Researcher: The target is the (S)-ureidoglycine aminohydrolase cupin domain-containing protein from Nocardioides.

Target sequence: MARQPTILEPVCTRGTPETQGDTPVNTAHFDDVAWPEAEPIADERVVSGSPQANTVVLYKDEHSELGLWQISPGEFTTVHQGYVESVTIASGRGRLVHDDGTVIELGPGSVAVLEEGWAGRWVVEETIVKSYAVITVGA

Starting nanobody: QVQLQESGGGLVQAGGSLRLSCAASGNTFRIFSFGWYRQAPGKEREFVAGILGSYTNYADSVKGRFTISRDNAKNTVYLQMNSLKPEDTAVYYCAASNVIGVISYWGQGTQVTVSS

Backbone model:
Amino acid sequence: MARQPTILEPVCTRGTPETQGDTPVNTAHFDDVAWPEAEPIADERVVSGSPQANTVVLYKDEHSELGLWQISPGEFTTVHQGYVESVTIASGRGRLVHDDGTVIELGPGSVAVLEEGWAGRWVVEETIVKSYAVITVGA
Amino acid sequence: QVQLQESGGGLVQAGGSLRLSCAASGNTFRIFSFGWYRQAPGKEREFVAGILGSYTNYADSVKGRFTISRDNAKNTVYLQMNSLKPEDTAVYYCAASNVIGVISYWGQGTQVTVSS
Repeated sequence: MARQPTILEPVCTRGTPETQGDTPVNTAHFDDVAWPEAEPIADERVVSGSPQANTVVLYKDEHSELGLWQISPGEFTTVHQGYVESVTIASGRGRLVHDDGTVIELGPGSVAVLEEGWAGRWVVEETIVKSYAVITVGA
Repeated sequence: QVQLQESGGGLVQAGGSLRLSCAASGNTFRIFSFGWYRQAPGKEREFVAGILGSYTNYADSVKGRFTISRDNAKNTVYLQMNSLKPEDTAVYYCAASNVIGVISYWGQGTQVTVSS
């Protein structure tokens, strides 16, 4: 089980993340996010712990997804097949561990770009909140 | 929206083999992890095997006997089940999860029955 669909409180057309005619300008503040119900990271990805994720999608089209993500402590795998991701950490602590052993330490203010083909794991020590931008490549 | 269709279940004698297939449609980014789960009568659904990219993970009870794989060209995930035991009898479900933030999807299940 991965990320949960966007549930925004209260919803207006300018706050809606999905395209349904007019595409509103979506804004958020990390301290005011109306997180939907948390969902467990899918069993096949979990290395240890019981990480739970909350996702708010701010914008999505056929090439990209931009949003906010919250993840509780635990370790789980990720693979960036067919996309690049820009990650900006608002709060929390942890690291990203690439399969080659390279480590990216994460804390408030960290920015990382995970290029296509990046494979490794999240190690979340203190609940992380991030802003993310995912862009498909090779299209 | 992703739709999953399992196939390949059936009746097999202990020690035999089956290959389950899970065909996926409605893909937006092809960024799914896939898992096989099973539920025997009177028991809770349990994880069997999963795949994300080249990462695979197996329940201890099936390690060495089951192999998960995927064919990206056919958008299909397979579970090769060898050395089947009566304890493997269950309804097998395919599940898909969007790594980025889309909800998990489940198939309808396929029955596997292993006779003594």

Modeller: All structures and outcomes here come from computational prediction, with none confirmed by experiment.

Researcher: Numbering each chain sequentially, the first round is p.Phe32Asp, in the binder's CDR1. The phenylalanine has no consistent contact with the target. What happens?

Modeller: Predicted binding is much stronger, and this becomes the current lead. Asp32 forms a salt bridge with target Arg45, and both hydrogen-bonds to and rests against target Tyr83. The binder shifts, losing a few contacts but gaining hydrogen bonds from its Arg30 to the target backbone and from its Ser97 to target Arg45. Giving that arginine an acidic partner probably anchors the new pose.

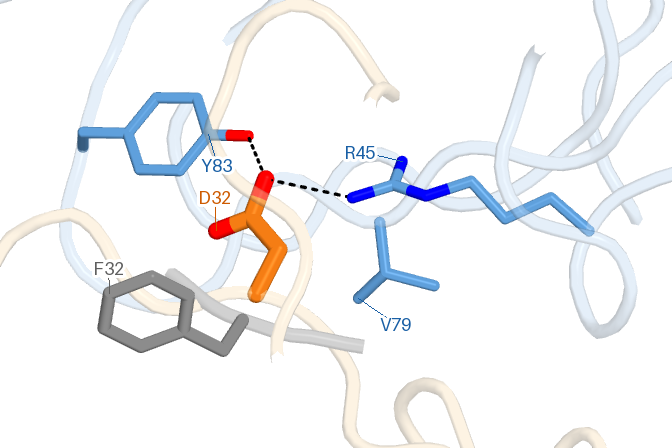
The p.Phe32Asp site, with the old side chain gray, the new one orange, and target Arg45, Val79 and Tyr83 blue. Only one of the repeated predictions is pictured each time, with dashes for its possible hydrogen bonds; the discussion ignores those that don't recur across predictions.

Researcher: What about p.Gly50Ser in CDR2, where the glycine only grazes target Glu44?

Modeller: It is predicted to bind far worse, and no reliable pose emerges. There may be too little room for a side chain here.

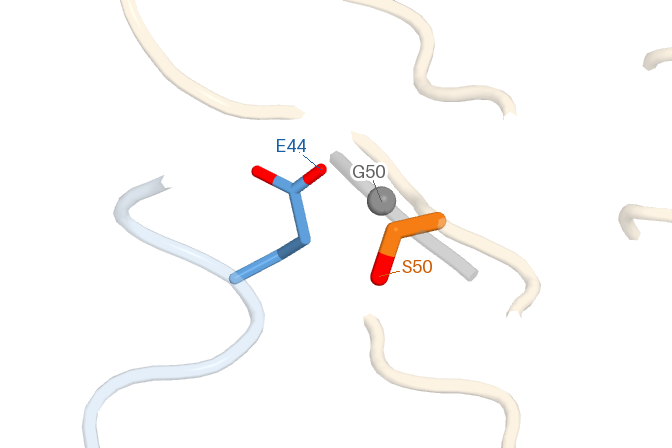
The p.Gly50Ser site beside target Glu44.

Researcher: Next is p.Ser33Glu/p.Ile100Val/p.Gly101Arg. Binder Ser33 hydrogen-bonds to target Glu44. In CDR3, Ile100 lies against target Thr55, Trp69 and Tyr132, and Gly101 shares a backbone hydrogen bond with target Ala42.

Modeller: The combination is predicted to impair binding severely, leaving the binder's placement uncertain. A glutamate next to target Glu44 could be repelled, but this round cannot separate the three substitutions.

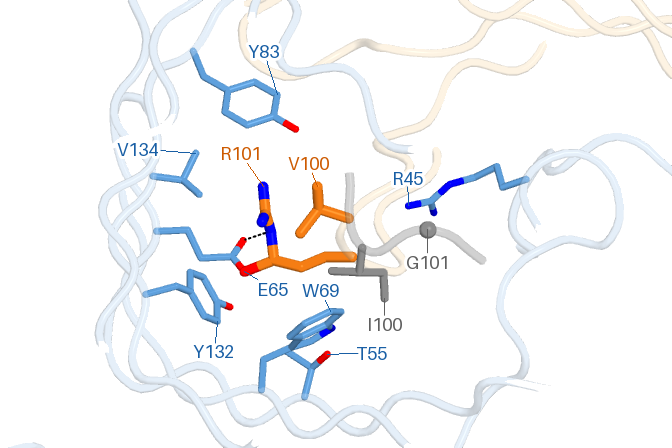
The p.Ile100Val/p.Gly101Arg sites, with target residues including Thr55, Glu65, Trp69 and Tyr132.

Researcher: And p.Gly101Ser alone, at that backbone contact with target Ala42?

Modeller: Predicted binding is far weaker, with no dependable pose. Since even serine is costly, the loop may need glycine's small size or the backbone angles it allows.

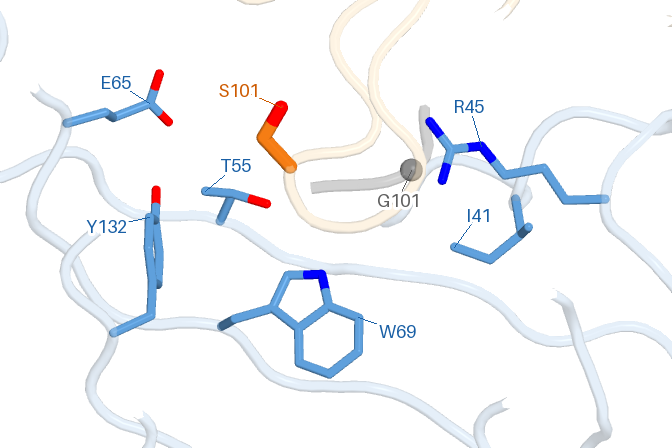
The p.Gly101Ser variant laid onto the earlier pose, near target Ile41, Arg45, Glu65 and Trp69.

Researcher: How does p.Asn57Arg fare? This CDR2 asparagine rests against target Glu44.

Modeller: It is predicted to improve binding, and joins Asp32 in the current lead. Arg57 lies along target Asp43 and Glu44 and hydrogen-bonds to the backbone of target Asp43 and Val46. Fuller engagement of this short helix and its flank probably helps, though the benefit need not come from charge.

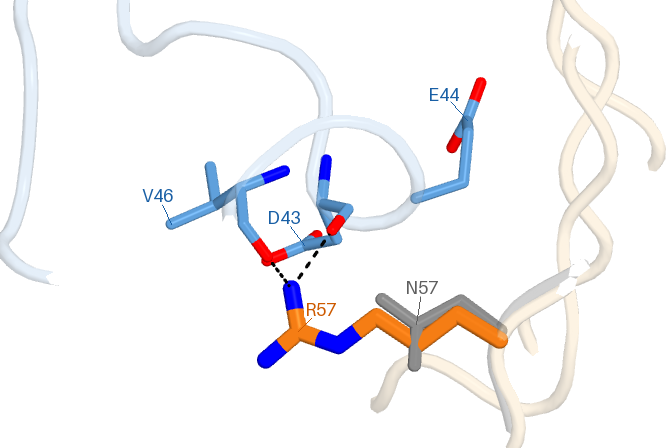
The p.Asn57Arg site with target Asp43, Glu44 and Val46.

Researcher: In CDR3, Val99 sits against target Tyr83 and Val134. What does p.Val99Asp do?

Modeller: That variant is expected to be a much weaker binder. Asp99 still touches both residues but brings its negative charge close to target Glu65, and binder Phe29 loses contact with target Glu62 and His63. Repulsion, plus the cost of stripping water from a carboxylate on a hydrophobic patch, is the likely cause.

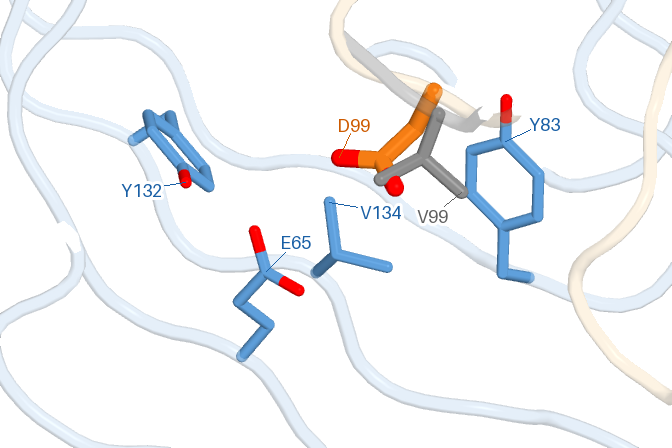
The p.Val99Asp site with target Glu65, Tyr83, Tyr132 and Val134.

Researcher: Now p.Leu52Val/p.Tyr55Arg/p.Ile100Thr. In CDR2, Leu52 touches target Arg45, Thr77, Thr78 and Val79, while Tyr55 touches target Thr77 and Val79 and hydrogen-bonds to target Asp99 and the Gly120 backbone. Binder Ile100 meets target Thr55, Trp69 and Tyr132.

Modeller: This design is superior by the score, so all three substitutions enter the current lead. Val52 retains target Arg45 and Val79. Arg55 stays against target Thr77 but now hydrogen-bonds to the backbone of target Glu44 and Val46. Thr100 loses target Tyr132 while keeping Thr55 and Trp69, including a backbone hydrogen bond to the latter. Binder Phe29, Asp32 and Ser33 also gain contacts. A closer fit around the target helix may explain the gain, but no single substitution can take the credit.

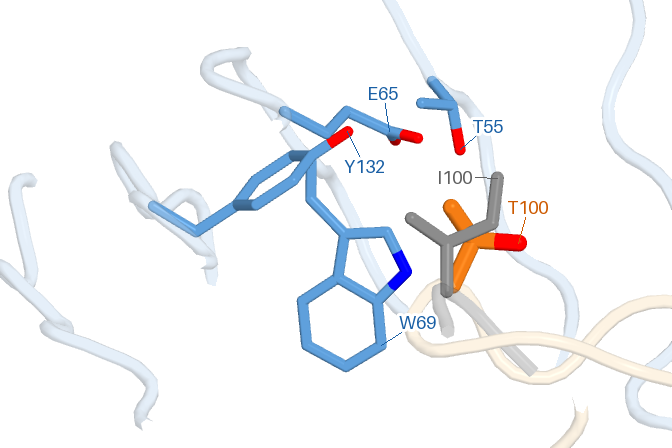
The p.Ile100Thr site with target Thr55, Glu65, Trp69 and Tyr132.

Researcher: What of p.Arg30Lys in CDR1? The arginine forms a salt bridge with target Glu65, hydrogen-bonds to the backbone of target Asp61 and Ser64, and touches the like-charged target Lys60.

Modeller: Predicted binding is about the same, so Arg30 stays. Lys30 keeps only the bond to target Asp61, while binder Asn27 gains one to the backbone of target Glu62. That new bond and less repulsion from target Lys60 may offset the losses.

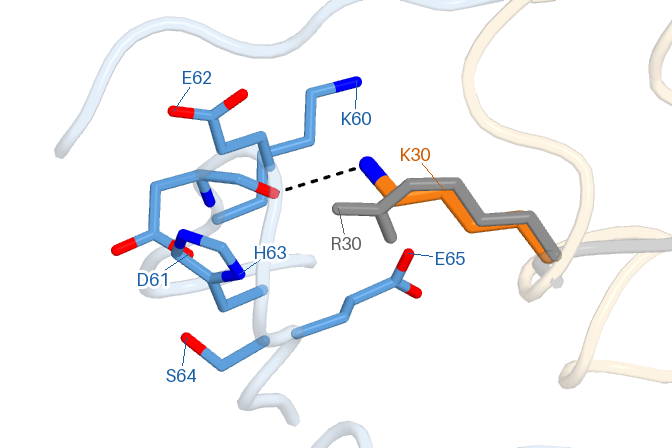
The p.Arg30Lys site with target residues Lys60 through Glu65.

Researcher: Then p.Gly101Glu, replacing the glycine that pairs with the backbone of target Ala42?

Modeller: It is predicted to bind much worse. The backbone bond disappears, Glu101 sits near the like-charged target Glu65, and several CDR1 contacts are lost. Repulsion may contribute, but neutral serine also does badly, which points to the loss of glycine itself.

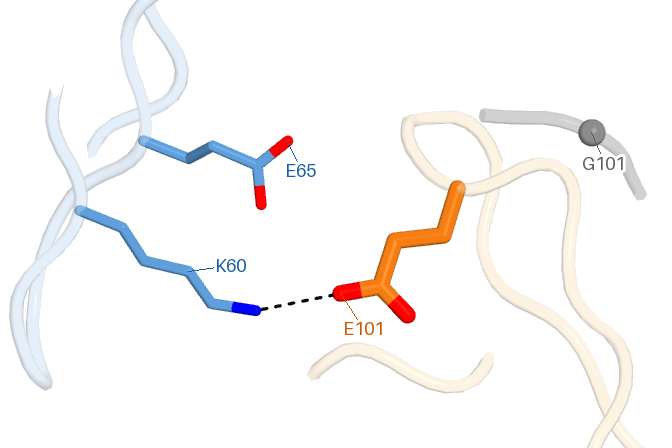
The p.Gly101Glu site, with the old binder laid onto the new pose, near target Lys60 and Glu65.

Researcher: Phe34 in CDR1 makes only glancing contact with target Glu44. What follows from p.Phe34Tyr?

Modeller: The score is essentially unchanged, and the current lead stands. Tyr34 is just as marginal to the interface, so its hydroxyl apparently finds nothing useful to do.

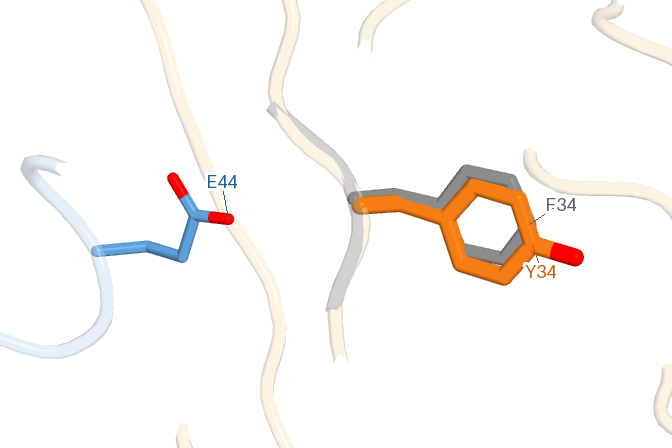
The p.Phe34Tyr site with target Glu44.

Researcher: How about p.Gly50Ala, at the CDR2 glycine that skims target Glu44?

Modeller: It is far inferior by the score. Ala50 presses against target Glu44, and the binder's framework Tyr37 switches its hydrogen bond from target Asp43 to Glu44. Binder Phe29 and Ser33 lose contact with target Tyr83 and Arg45, respectively. Together with the serine result, this suggests that even a methyl group disturbs how the helix is seated.

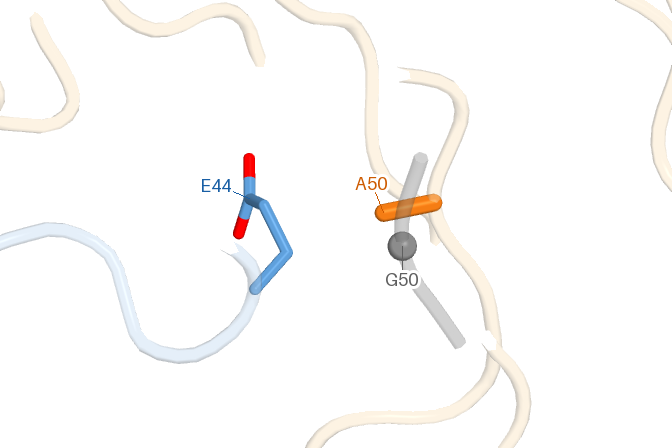
The p.Gly50Ala site with target Glu44.

Researcher: Consider p.Phe34Ala/p.Asn98Glu/p.Val99Met. Binder Phe34 hardly reaches target Glu44, the backbone of CDR3 Asn98 hydrogen-bonds to target Arg45, and binder Val99 contacts target Tyr83 and Val134.

Modeller: Predicted binding is much weaker, without a trustworthy pose to interpret. Alanine could hollow out the nanobody's core, glutamate adds charge near an acidic surface, and methionine may be too long. Any of these could be responsible.

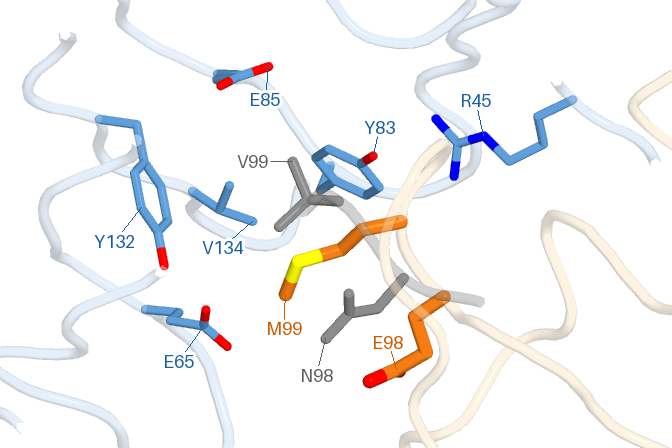
The p.Asn98Glu/p.Val99Met sites laid onto the earlier pose, near target Arg45, Glu65, Tyr83, Glu85 and Val134.

Researcher: In the current lead, Arg57 touches target Asp43 and Glu44 and hydrogen-bonds to the former's backbone. What does p.Arg57Ile give?

Modeller: It is predicted to bind about equally well, and Arg57 is retained. Ile57 touches only target Glu44, so a positive charge seems dispensable here. Perhaps binder Arg55, which now bonds to the same stretch of backbone, makes Arg57 less important than before.

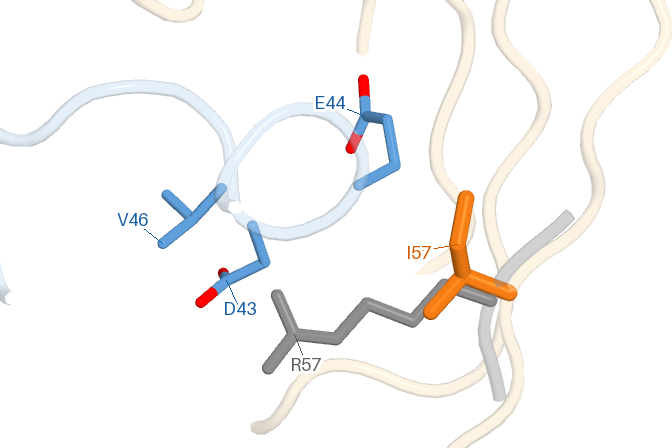
The p.Arg57Ile site with target Asp43, Glu44 and Val46.

Researcher: And p.Ser97Lys in CDR3, where the serine hydrogen-bonds to target Arg45?

Modeller: That is predicted to impair binding greatly, and the binder has no well-defined placement. Lysine probably crowds the site while setting a positive charge against the target's arginine.

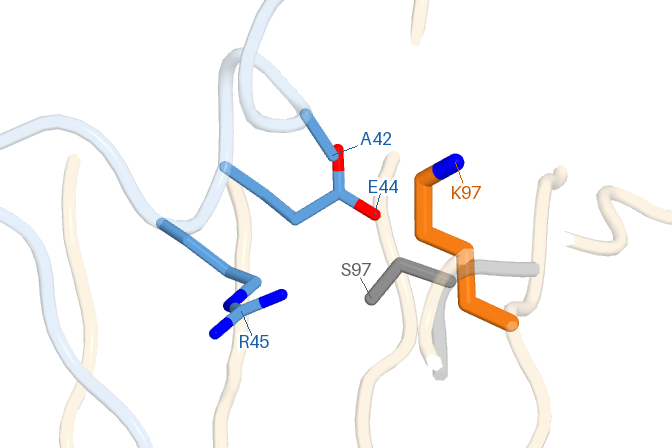
The p.Ser97Lys site with target Ala42, Glu44 and Arg45.

Researcher: What about p.Ile51Val? This CDR2 isoleucine scarcely meets target Glu44.

Modeller: Predicted binding holds steady, and the current lead is kept. Valine has equally little contact, so trimming this side chain probably goes unnoticed at the interface.

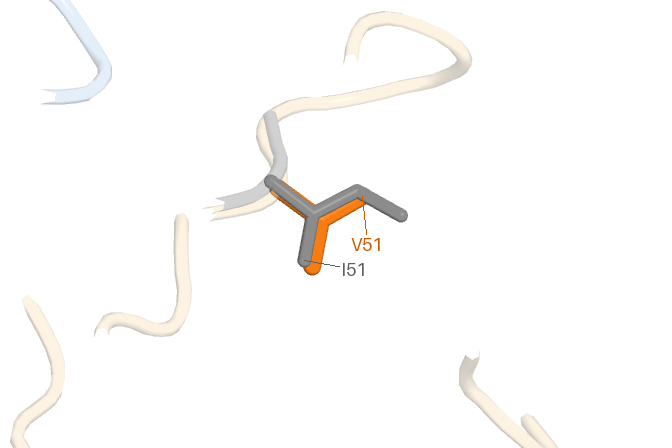
The p.Ile51Val site, with no target residue close enough to draw.

Researcher: In CDR1, Ser33 hydrogen-bonds to target Glu44 and nestles against it and target Arg45. How does p.Ser33Gln do?

Modeller: The variant is expected to be a far weaker binder. Gln33 touches target Arg45 but loses Glu44, while binder Tyr37 loses its hydrogen bond to target Asp43 and binder Arg57 its packing there. The site seems to need a short polar side chain, which also fits the earlier combination containing Glu33.

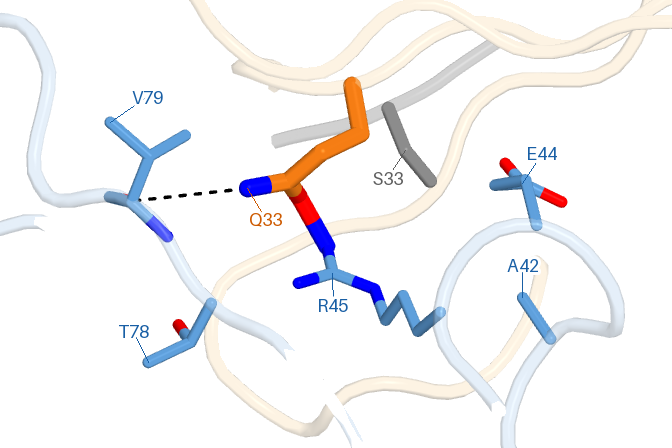
The p.Ser33Gln site with target Ala42, Glu44, Arg45, Thr78 and Val79.

Researcher: Which design is best overall?

Modeller: The one carrying p.Phe32Asp/p.Leu52Val/p.Tyr55Arg/p.Asn57Arg/p.Ile100Thr. It is predicted to bind far better than the start, with a confidently modelled interface.

Final sequence: QVQLQESGGGLVQAGGSLRLSCAASGNTFRIDSFGWYRQAPGKEREFVAGIVGSRTRYADSVKGRFTISRDNAKNTVYLQMNSLKPEDTAVYYCAASNVTGVISYWGQGTQVTVSS

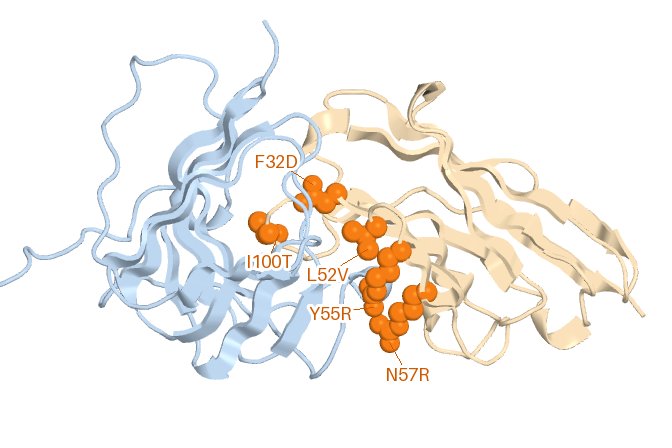
The final complex, with the target pale blue, the binder pale orange and the substituted side chains as orange spheres.

Researcher: What does this target want from a binder?

Modeller: The predictions favor a close fit around the target's Asp43 to Arg45 helix. On the binder, that means an acidic Asp32 facing target Arg45 and Tyr83, small hydrogen-bonding serines at 33 and 97, and framework Tyr37 and Phe47 alongside the helix. They also favor a compact hydrophobic residue at binder position 99, against target Tyr83 and Val134. Binder Val52, Arg55 and Thr100 are supported as a set, and with them position 57 accepts arginine or isoleucine. Binder positions 30, 34 and 51 tolerate conservative substitutions.

They argue against replacing binder Gly50 or Gly101, lengthening Ser33 or Ser97, or placing an acidic side chain near target Glu65.